# Residue choices in a nanobody paratope against a DUF2442 domain protein

The target is a DUF2442 domain-containing protein from Massilia, and the binder is a nanobody (VHH).

Target sequence: MDGIYFSCADVTSLSPHGFWLQCGEEELYLPFVEFPVFEHATIAQICRVRCVSTGRVYWPELDVDLTLEAIRNPMAYPRDSMNYDC

Starting binder sequence: QVKLEESGGGSVQTGGSLRLTCAASGRTSDIRVMGWFRQAPGKEREFVSGIRWVTGGTGYADSVKGRFTISRDNAKNTVDLQMNSLKPEDTAIYYCAALVWVRRGGRTILDPYWGQGTQVTVSS

Folding the sequences together gives this model.
């Protein structure tokens, strides 16, 4: 296990309705109706994603910063008021 | 920014009903989810119910399924929680919450907003 470094986040597929994001062993779906910040983005912009910390992903060309929990379970996410960090 | 104001809290006997309302104002076009959390004395805040703003999809904690119903009015930017068959263990401060797209520090993020809370007390 140690000595293998994974890209923390990769876009694995795209469709007109949304895209799939691979984070470690977890795969998450981001539909455009729920994530309109990506609706008019280019494929290149969506695919350029990186981890910025445990449980956070960033799209540098779109300036979009999300926690994995907000993608995974948005109804329960609002409890995390500390993720605001400049 | 978004402001959330709760109303409808109060005291009822076991088996009673209450209806909570949360009104959102300010920059409400970017709301993704609205819902309710609760916190009993000495306990952690827990999810109660939520509704996806665009699709209307609902979710409930197991402890309230079948007793509580969440609904929305997009024209008024309100969310209601109808609470039936109330039990003493439902006693808590109920907080309205929203998950909203905002720009902060040059980034677009999903950020939580909270109301001030409304007390619900269910007596034996």
């Amino acid at each position: 296990m140690d000595g293998i470094y994974f890209s923390c986040a990769d876009v694995t597929s795209l469709s007109p309705h949304g895209f799939w994001l691979q984070c470690g062993e977890e795969e998450l779906y981001l539909p455009f109706v729920e994530f309109p910040v990506f609706e008019h983005a280019t494929i290149a912009q969506i695919c350029r994603v990186r981890c910025v910390s445990t449980g956070r992903v960033y799209w540098p060309e779109l300036d979009v910063d999300l926690t994995l929990e907000a993608i995974r379970n948005p109804m329960a996410y609002p409890r995390d008021s500390m993720n605001y960090d400049c | 920014q978004v402001k959330l104001e709760e109303s409808g809290g109060g005291s009822v006997q076991t088996g009673g009903s209450l209806r909570l309302t949360c009104a959102a104002s300010g920059r409400t076009s970017d709301i993704r989810v609205m819902g309710w959390f609760r916190q009993a004395p000495g306990k952690e805040r827990e999810f109660v119910s939520g509704i996806r703003w665009v699709t209307g999809g609902t979710g409930y904690a197991d402890s309230v399924k079948g007793r509580f119903t969440i609904s929305r009015d997009n024209a008024k930017n309100t969310v209601d929680l109808q609470m039936n068959s109330l039990k003493p263990e439902d006693t808590a401060i109920y907080y309205c919450a929203a998950l909203v797209w905002v720009r902060r520090g040059g980034r677009t993020i999903l950020d939580p907003y909270w109301g001030q809370g409304t007390q619900v007390t269910v007596s034996s």

## The site and the starting interface

The binding site combines three kinds of surface on the target. One is acidic: E34 in a loop, and D63 and D65 on a strand. Another is greasy: F35, V37, P74, M75, A76, Y77 and P78, spread over loops and helices. The third is the exposed edge of the strand running through D63, V64, D65 and L66.

In the starting design, CDR1 and CDR2 of the binder face E34 and the P74/M75 helix. The binder's R32 and R52 both form salt bridges with E34. CDR3 covers the rest: L99 lies on P74 and Y77, W101 sits among F35, V37 and L66, and R107 pairs with D65. T108 forms backbone hydrogen bonds with D63 and D65.

Every structure and every binding outcome below is a computer estimate, not a laboratory measurement. Each step is compared with the incumbent, the best design up to that point.

## The CDR3 loop and the acidic strand

The opening step makes two replacements in CDR3, A98R and G105D. Neither A98 nor G105 holds a steady contact with the target in the incumbent. The model suggests that the pair leaves affinity for the target far lower than before, and the incumbent stays. The variant's placement on the target is not predicted reliably, so there are no new contacts to read. The old contacts do not explain the drop either, and the two replacements cannot be told apart.

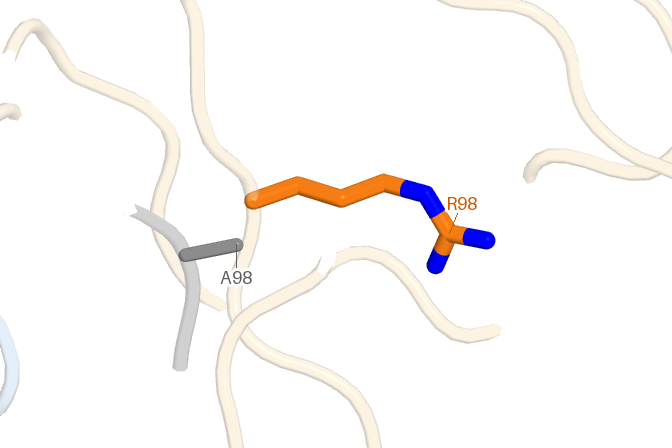
Close-up of A98R, with the old side chain in gray and the new one in orange; no target residue, which would be blue, is close enough to be drawn. Throughout, dashed lines are the polar contacts of just the one model drawn; only those that persist from model to model count as bonds in the text.

The next step is R107G, also in CDR3. R107 lies against the target's Y58 and D65 and forms a salt bridge with D65, although the target's own positive R56 is nearby. The R107G variant is thought to leave this binder far less able to bind the target, so the incumbent is kept. Again no dependable pose emerges. Glycine has no side chain with which to replace either the packing or the charge pairing, which is a likely reason for the loss. This step alone cannot say which of the two matters more.

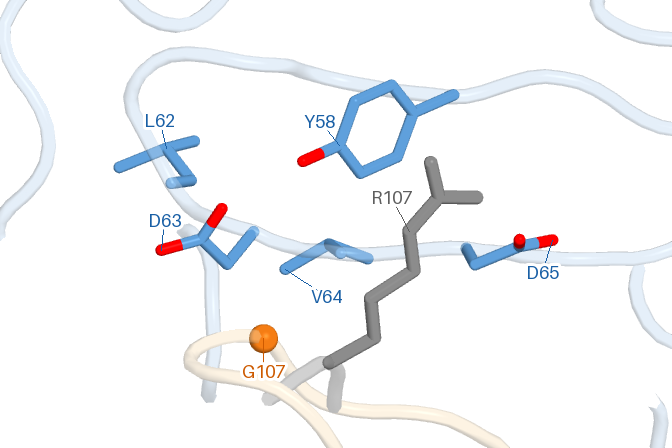
Close-up of R107G, laid onto the earlier design's pose, with the target's Y58, L62, D63, V64 and D65.

## CDR2 opposite E34 and M75

The replacement here is R52Y, in CDR2. R52 forms a salt bridge with the target's E34 and packs against M75. Taken on its own, R52Y appears to favor binding in the model, and it becomes the new incumbent. Y52 gives up the salt bridge but now packs on E34, P74 and M75. The binder's R32 still pairs with E34, so the second arginine may have been partly redundant there, while an aromatic ring offers more surface to the proline and methionine.

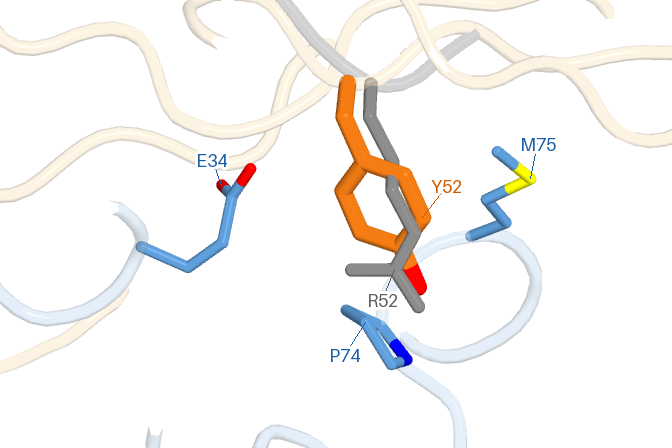
Close-up of R52Y, with the target's E34, P74 and M75.

## The strand edge and its neighbors

T108P acts on the CDR3 residue whose backbone hydrogen-bonds with the backbone of the target's D63 and D65, and whose side chain packs on V64. For T108P, relative to the incumbent, predicted binding deteriorates sharply, and the replacement is dropped. The model finds no trustworthy pose. Proline has no backbone N–H to offer and restricts the shape of the chain, so it probably disrupts this strand-like pairing.

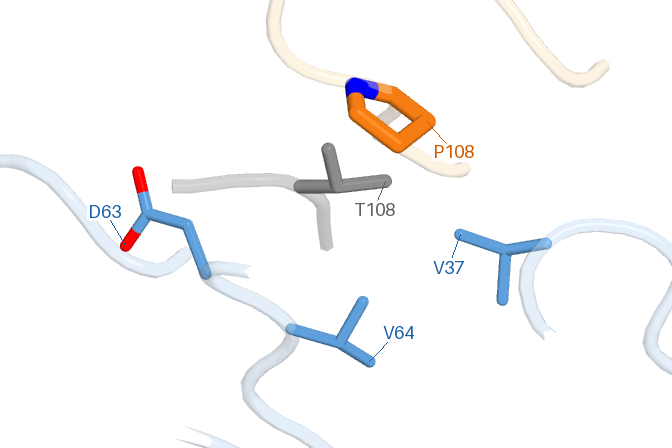
Close-up of T108P, with the target's V37, D63 and V64.

Two replacements follow together, T55I in CDR2 and R107K in CDR3. T55 packs on the target's V33 and hydrogen-bonds to E34; R107 packs on Y58 and D65 and pairs with D65. The model suggests that the combination leaves affinity for the target lower than before, and the incumbent stands. K107 keeps every one of those R107 contacts, as its matching charge would allow. I55 packs on V33 and E34 but cannot hydrogen-bond through its side chain. That lost polar contact may contribute, though the pair was not separated.

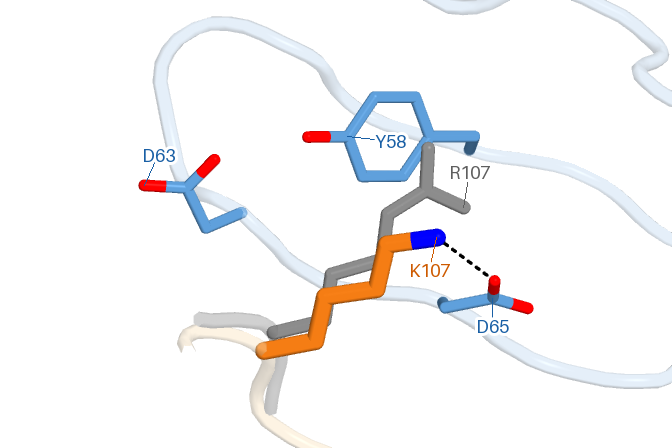
Close-up of R107K, with the target's Y58, D63 and D65.

G57T in CDR2 and G106I in CDR3 are also tried as a pair. G57 only grazes the target's M75, and G106 only grazes D63. The variant with both is thought to leave this binder less able to bind the target, and neither replacement is carried forward. T57 and I106 touch the same residues as lightly as the glycines did. The only recorded loss is a contact between the binder's W114 and the target's M82, which is little to explain the result. Added bulk where glycine sat may carry a cost that the contacts do not show.

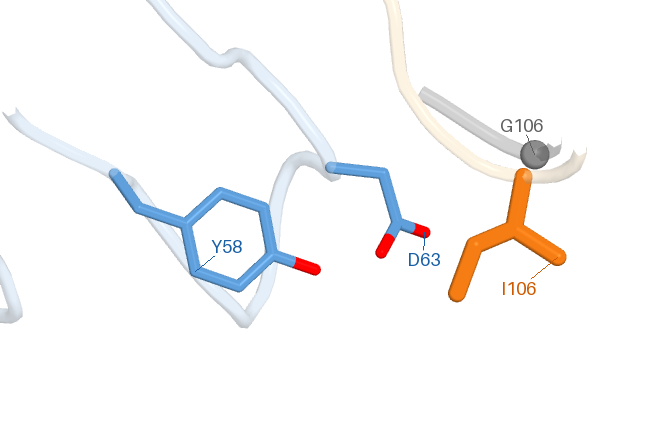
Close-up of G106I, with the target's Y58 and D63.

The chain returns to T108, this time with T108Y. The incumbent's threonine still has its backbone hydrogen bonds with D63 and D65 and its packing on V64. Taken on its own, T108Y appears to disfavor binding in the model, and the incumbent remains. Y108 keeps the backbone bonds and the V64 contact, and the binder's W101 even gains contact with V64. The contacts therefore do not account for the decline; the much larger side chain may simply fit less comfortably.

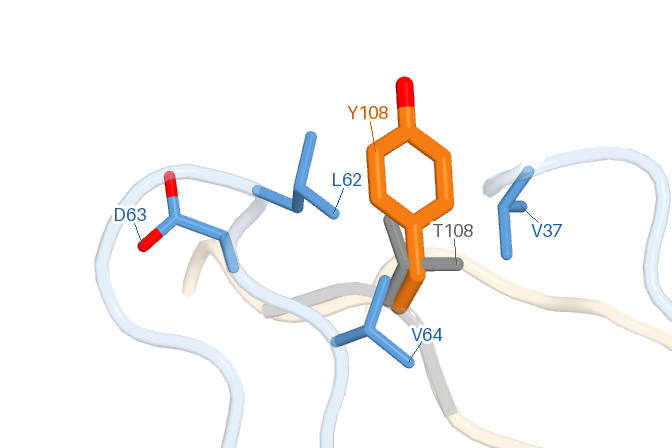
Close-up of T108Y, with the target's V37, L62, D63 and V64.

## CDR1 beside E34

This step joins R32L in CDR1 to I109V in CDR3. R32 is busy: it forms a salt bridge with the target's E34, packs on F35 and P74, and hydrogen-bonds to the backbone of A70. I109 packs on D65. For R32L with I109V, relative to the incumbent, predicted binding improves, and both replacements are carried forward. L32 now packs only on E34, while V109 keeps the D65 contact. The binder's T55 also loses its hydrogen bond to E34. A tally of contacts would not predict this gain. One possibility is that leucine avoids the cost of stripping water from a buried charge, but the step does not show which replacement helps.

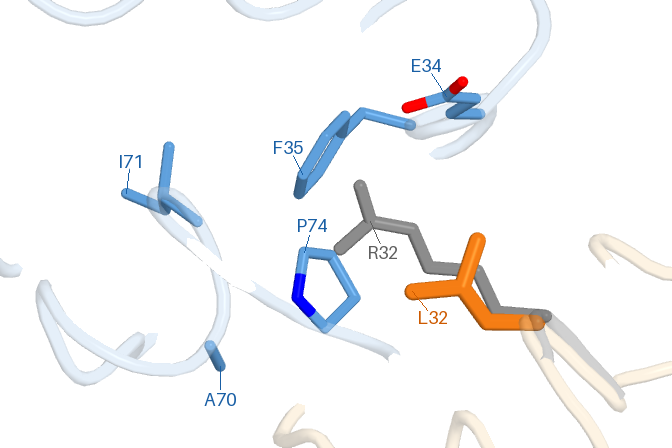
Close-up of R32L, with the target's E34, F35, A70, I71 and P74.

## CDR2 and the charged tip of CDR3

With L32 in place, Y52K in CDR2 is tested together with G106T in CDR3. Y52 packs on the target's E34, P74 and M75; G106 barely reaches D63. The model suggests that the pair leaves affinity for the target about where it was, and the incumbent is retained. K52 forms a salt bridge with E34 and still packs on E34 and M75, but loses P74. T106 stays as marginal as the glycine. A regained charge pair may be offsetting the lost packing.

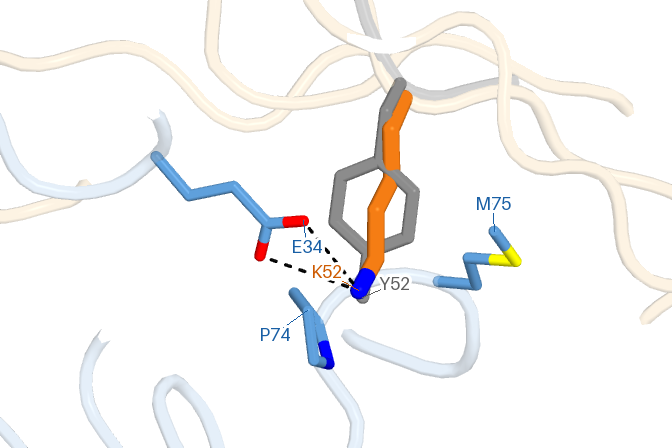
Close-up of Y52K, with the target's E34, P74 and M75.

G59E in CDR2 and R107I in CDR3 come next. G59 just brushes the target's M75, while R107 packs on Y58, pairs with D65 and lies near the like-charged R56. The variant with both is thought to leave this binder about as able to bind the target, so the incumbent does not change. E59 packs on M75, and I107 packs on Y58 and D63. The isoleucine's greasy contact with Y58 may stand in for the lost salt bridge, though E59 could also be contributing.

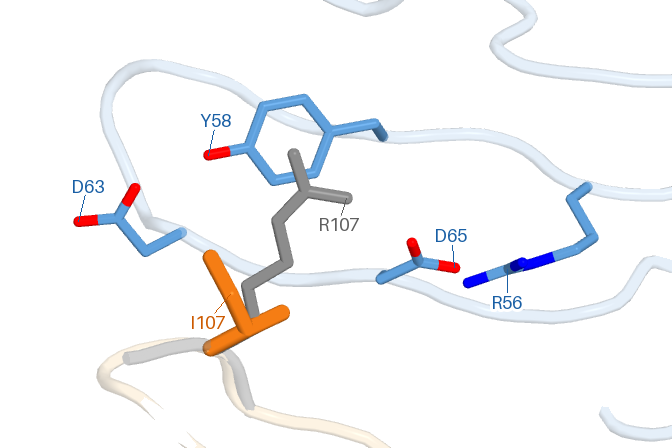
Close-up of R107I, with the target's R56, Y58, D63 and D65.

R107G is now repeated against the newer incumbent, where R107 has the same contacts and the same nearby R56. Taken on its own, R107G appears to disfavor binding in the model, and the incumbent holds. This time the pose is readable: G107 only skims D63, having lost Y58 and D65. Loss of the side chain again offers a reasonable explanation.

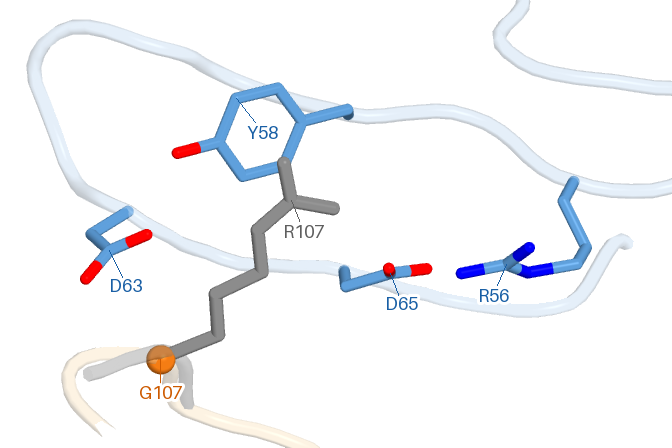
Close-up of R107G in the later incumbent, with the target's R56, Y58, D63 and D65.

R107L tests the same position alone, with an uncharged side chain of good size in place of the arginine that touches Y58 and D65. For R107L, relative to the incumbent, predicted binding persists about unchanged, and the incumbent is kept. L107 packs on Y58 and D63 without any salt bridge. Compared with glycine, this suggests that side-chain bulk against Y58 can largely compensate for the missing charge.

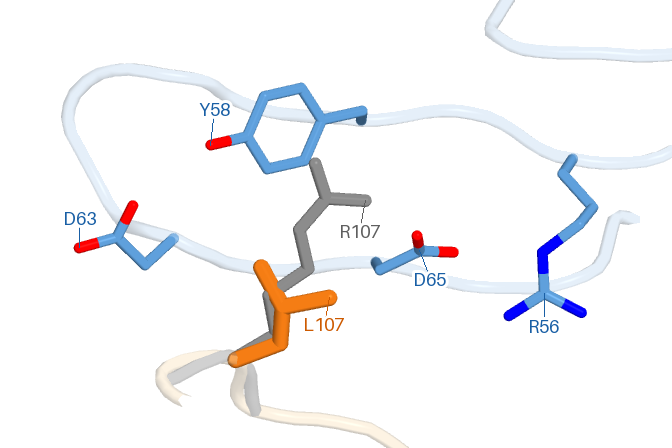
Close-up of R107L, with the target's R56, Y58, D63 and D65.

G59L and R107Y are then combined. The starting contacts are those already described: G59 at the margin of M75, R107 on Y58 and D65. The model suggests that the pair leaves affinity for the target far lower than before, and neither is adopted. No reliable pose is found, so the contacts cannot say why. Two large side chains arrive at once, and either could be the source of the trouble.

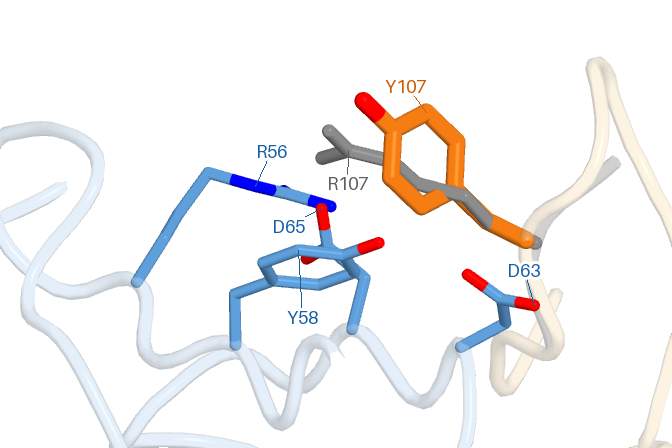
Close-up of R107Y, with the target's R56, Y58, D63 and D65.

## L99 and the helix end

L99P changes a CDR3 leucine that packs on the target's P74 and Y77. The L99P variant is thought to leave this binder less able to bind the target, and the incumbent stays. P99 only grazes P74 and loses Y77. Nearby, the binder's A97 loses P78, L110 loses L66 and W114 loses R79. Proline offers less greasy surface than leucine and stiffens the loop, which may be why the losses extend beyond the replaced residue.

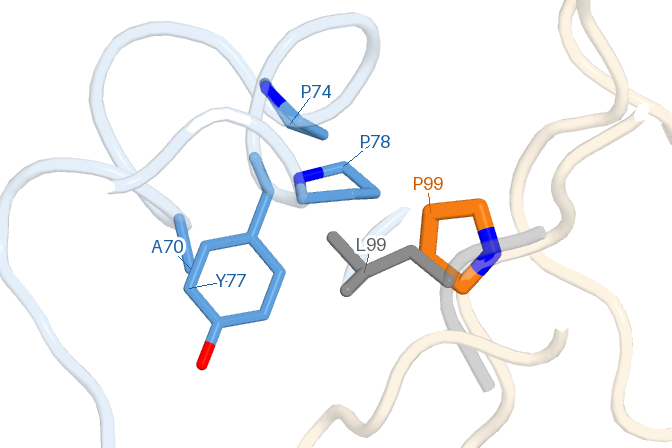
Close-up of L99P, with the target's A70, P74, Y77 and P78.

## The CDR2 floor around M75

G50D places an acid at a CDR2 glycine that lightly touches the target's M75. Taken on its own, G50D appears to disfavor binding strongly in the model, and it is set aside. The pose is no longer dependable. A charged, larger side chain next to a greasy methionine is a plausible cause.

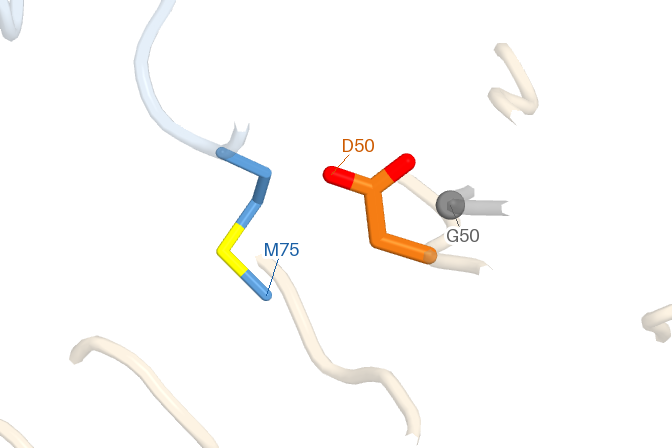
Close-up of G50D, with the target's M75.

Y52R and W53A, neighbors in CDR2, are replaced together. Y52 packs on the target's E34, P74 and M75, whereas W53 has no steady contact. For Y52R with W53A, relative to the incumbent, predicted binding improves, and both are carried forward. R52 forms a salt bridge with E34 while packing on P74 and M75; A53, like W53, touches nothing steadily. The binder's T55 shifts from V33 to E34, and the side chain of W101 gains a hydrogen bond to the backbone of E34. With R32 gone, R52 no longer shares E34 with another arginine, which may be why a charge now suits this position. The share owed to W53A is unknown.

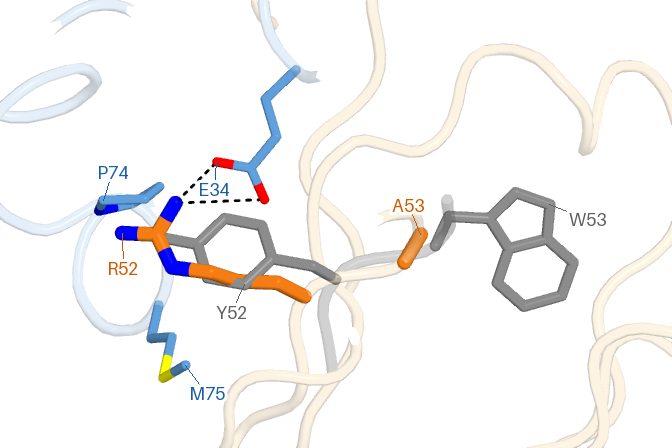
Close-up of Y52R and W53A, with the target's E34, P74 and M75.

## CDR1 and CDR2 revisited

L32F enlarges the CDR1 side chain that packs on the target's E34. The model suggests that L32F leaves affinity for the target lower than before, and L32 is kept. F32 packs on F35 and P74 instead of E34. Around it, the binder's V33 loses M75 and W101 loses its hydrogen bond to the backbone of E34, though R52 and L99 each gain a contact. The bulkier ring probably disturbs its neighbors more than its own packing repays.

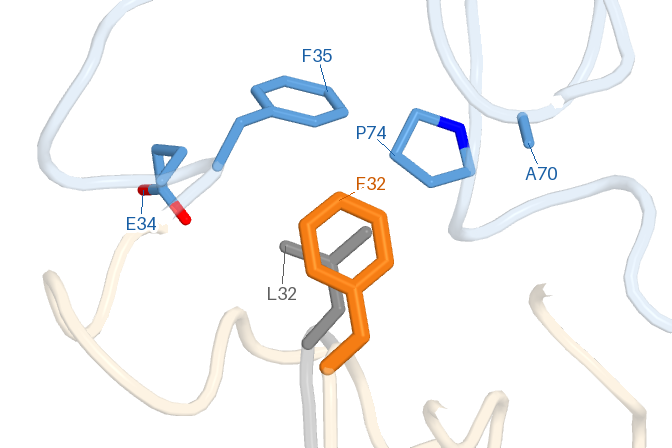
Close-up of L32F, with the target's E34, F35, A70 and P74.

I51P and G59D, both in CDR2, are introduced together. I51 and G59 each make only slight contact with the target's M75. The variant with both is thought to leave this binder far less able to bind the target, so the incumbent is unchanged. No reliable pose is predicted. Proline at 51 could distort the CDR2 backbone, but the effect of G59D was not isolated.

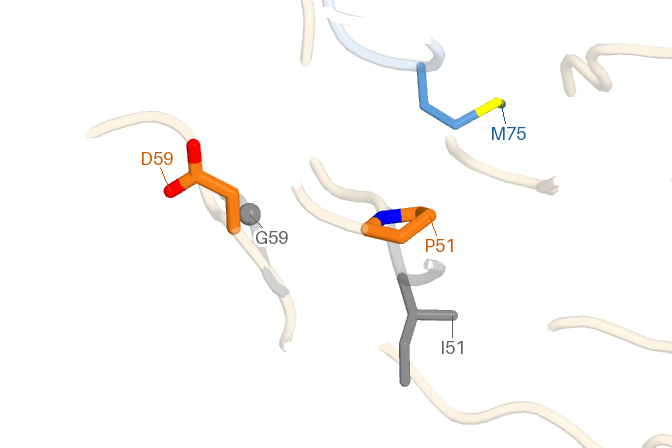
Close-up of I51P and G59D, with the target's M75.

## The final design

The best design is the one that carries R32L, I109V, Y52R and W53A. Position 52 has gone from arginine to tyrosine and back, so the net differences from the start are only R32L, W53A and I109V. Its predicted binding is far better than that of the starting design, and its interface is modelled with confidence.

Final binder sequence: QVKLEESGGGSVQTGGSLRLTCAASGRTSDILVMGWFRQAPGKEREFVSGIRAVTGGTGYADSVKGRFTISRDNAKNTVDLQMNSLKPEDTAIYYCAALVWVRRGGRTVLDPYWGQGTQVTVSS

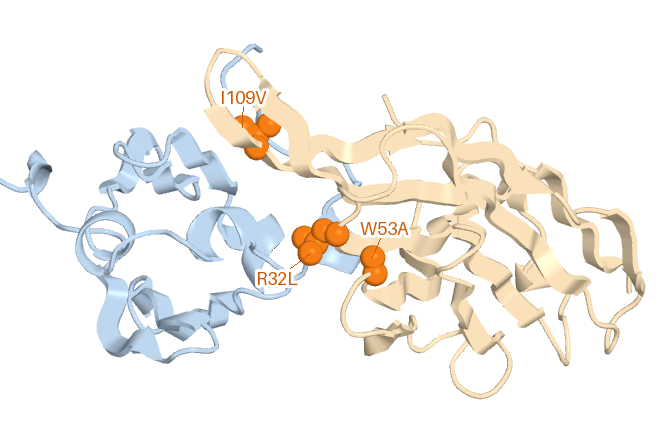
The whole final complex, with the target in pale blue, the binder in pale orange and the side chains that differ from the start as orange spheres.

## What this target wants from a binder

The predictions favor one well-placed positive charge for the target's E34. In the final design R52 supplies it while also packing on P74 and M75. Tyrosine served better than arginine at 52 while R32 was present, so the best choice there seems to depend on position 32. At 32 itself, leucine is favored over phenylalanine; its advantage over arginine was seen only alongside I109V.

At 107, the predictions favor a side chain with reach. Arginine pairs with D65 and packs on Y58, and leucine does about as well without the charge. Glycine loses out in both backgrounds. Lysine and tyrosine appeared only in losing pairs, so their own effects remain open.

T108 should keep its backbone free to pair with D63 and D65: proline is strongly disfavored, and tyrosine is worse even with the pairing intact. L99 should stay a flexible, greasy residue against P74 and Y77. W101, never replaced here, fills the pocket of F35, V37 and L66 and is worth keeping.

Around M75, the CDR2 glycines call for caution. An acid at 50 is strongly disfavored. At 59, glutamate was tolerated alongside R107I, while leucine and aspartate appeared only in pairs that failed badly. More broadly, the predictions advise against proline at the contact positions where it was tried, with the case at 51 less certain because G59D came with it.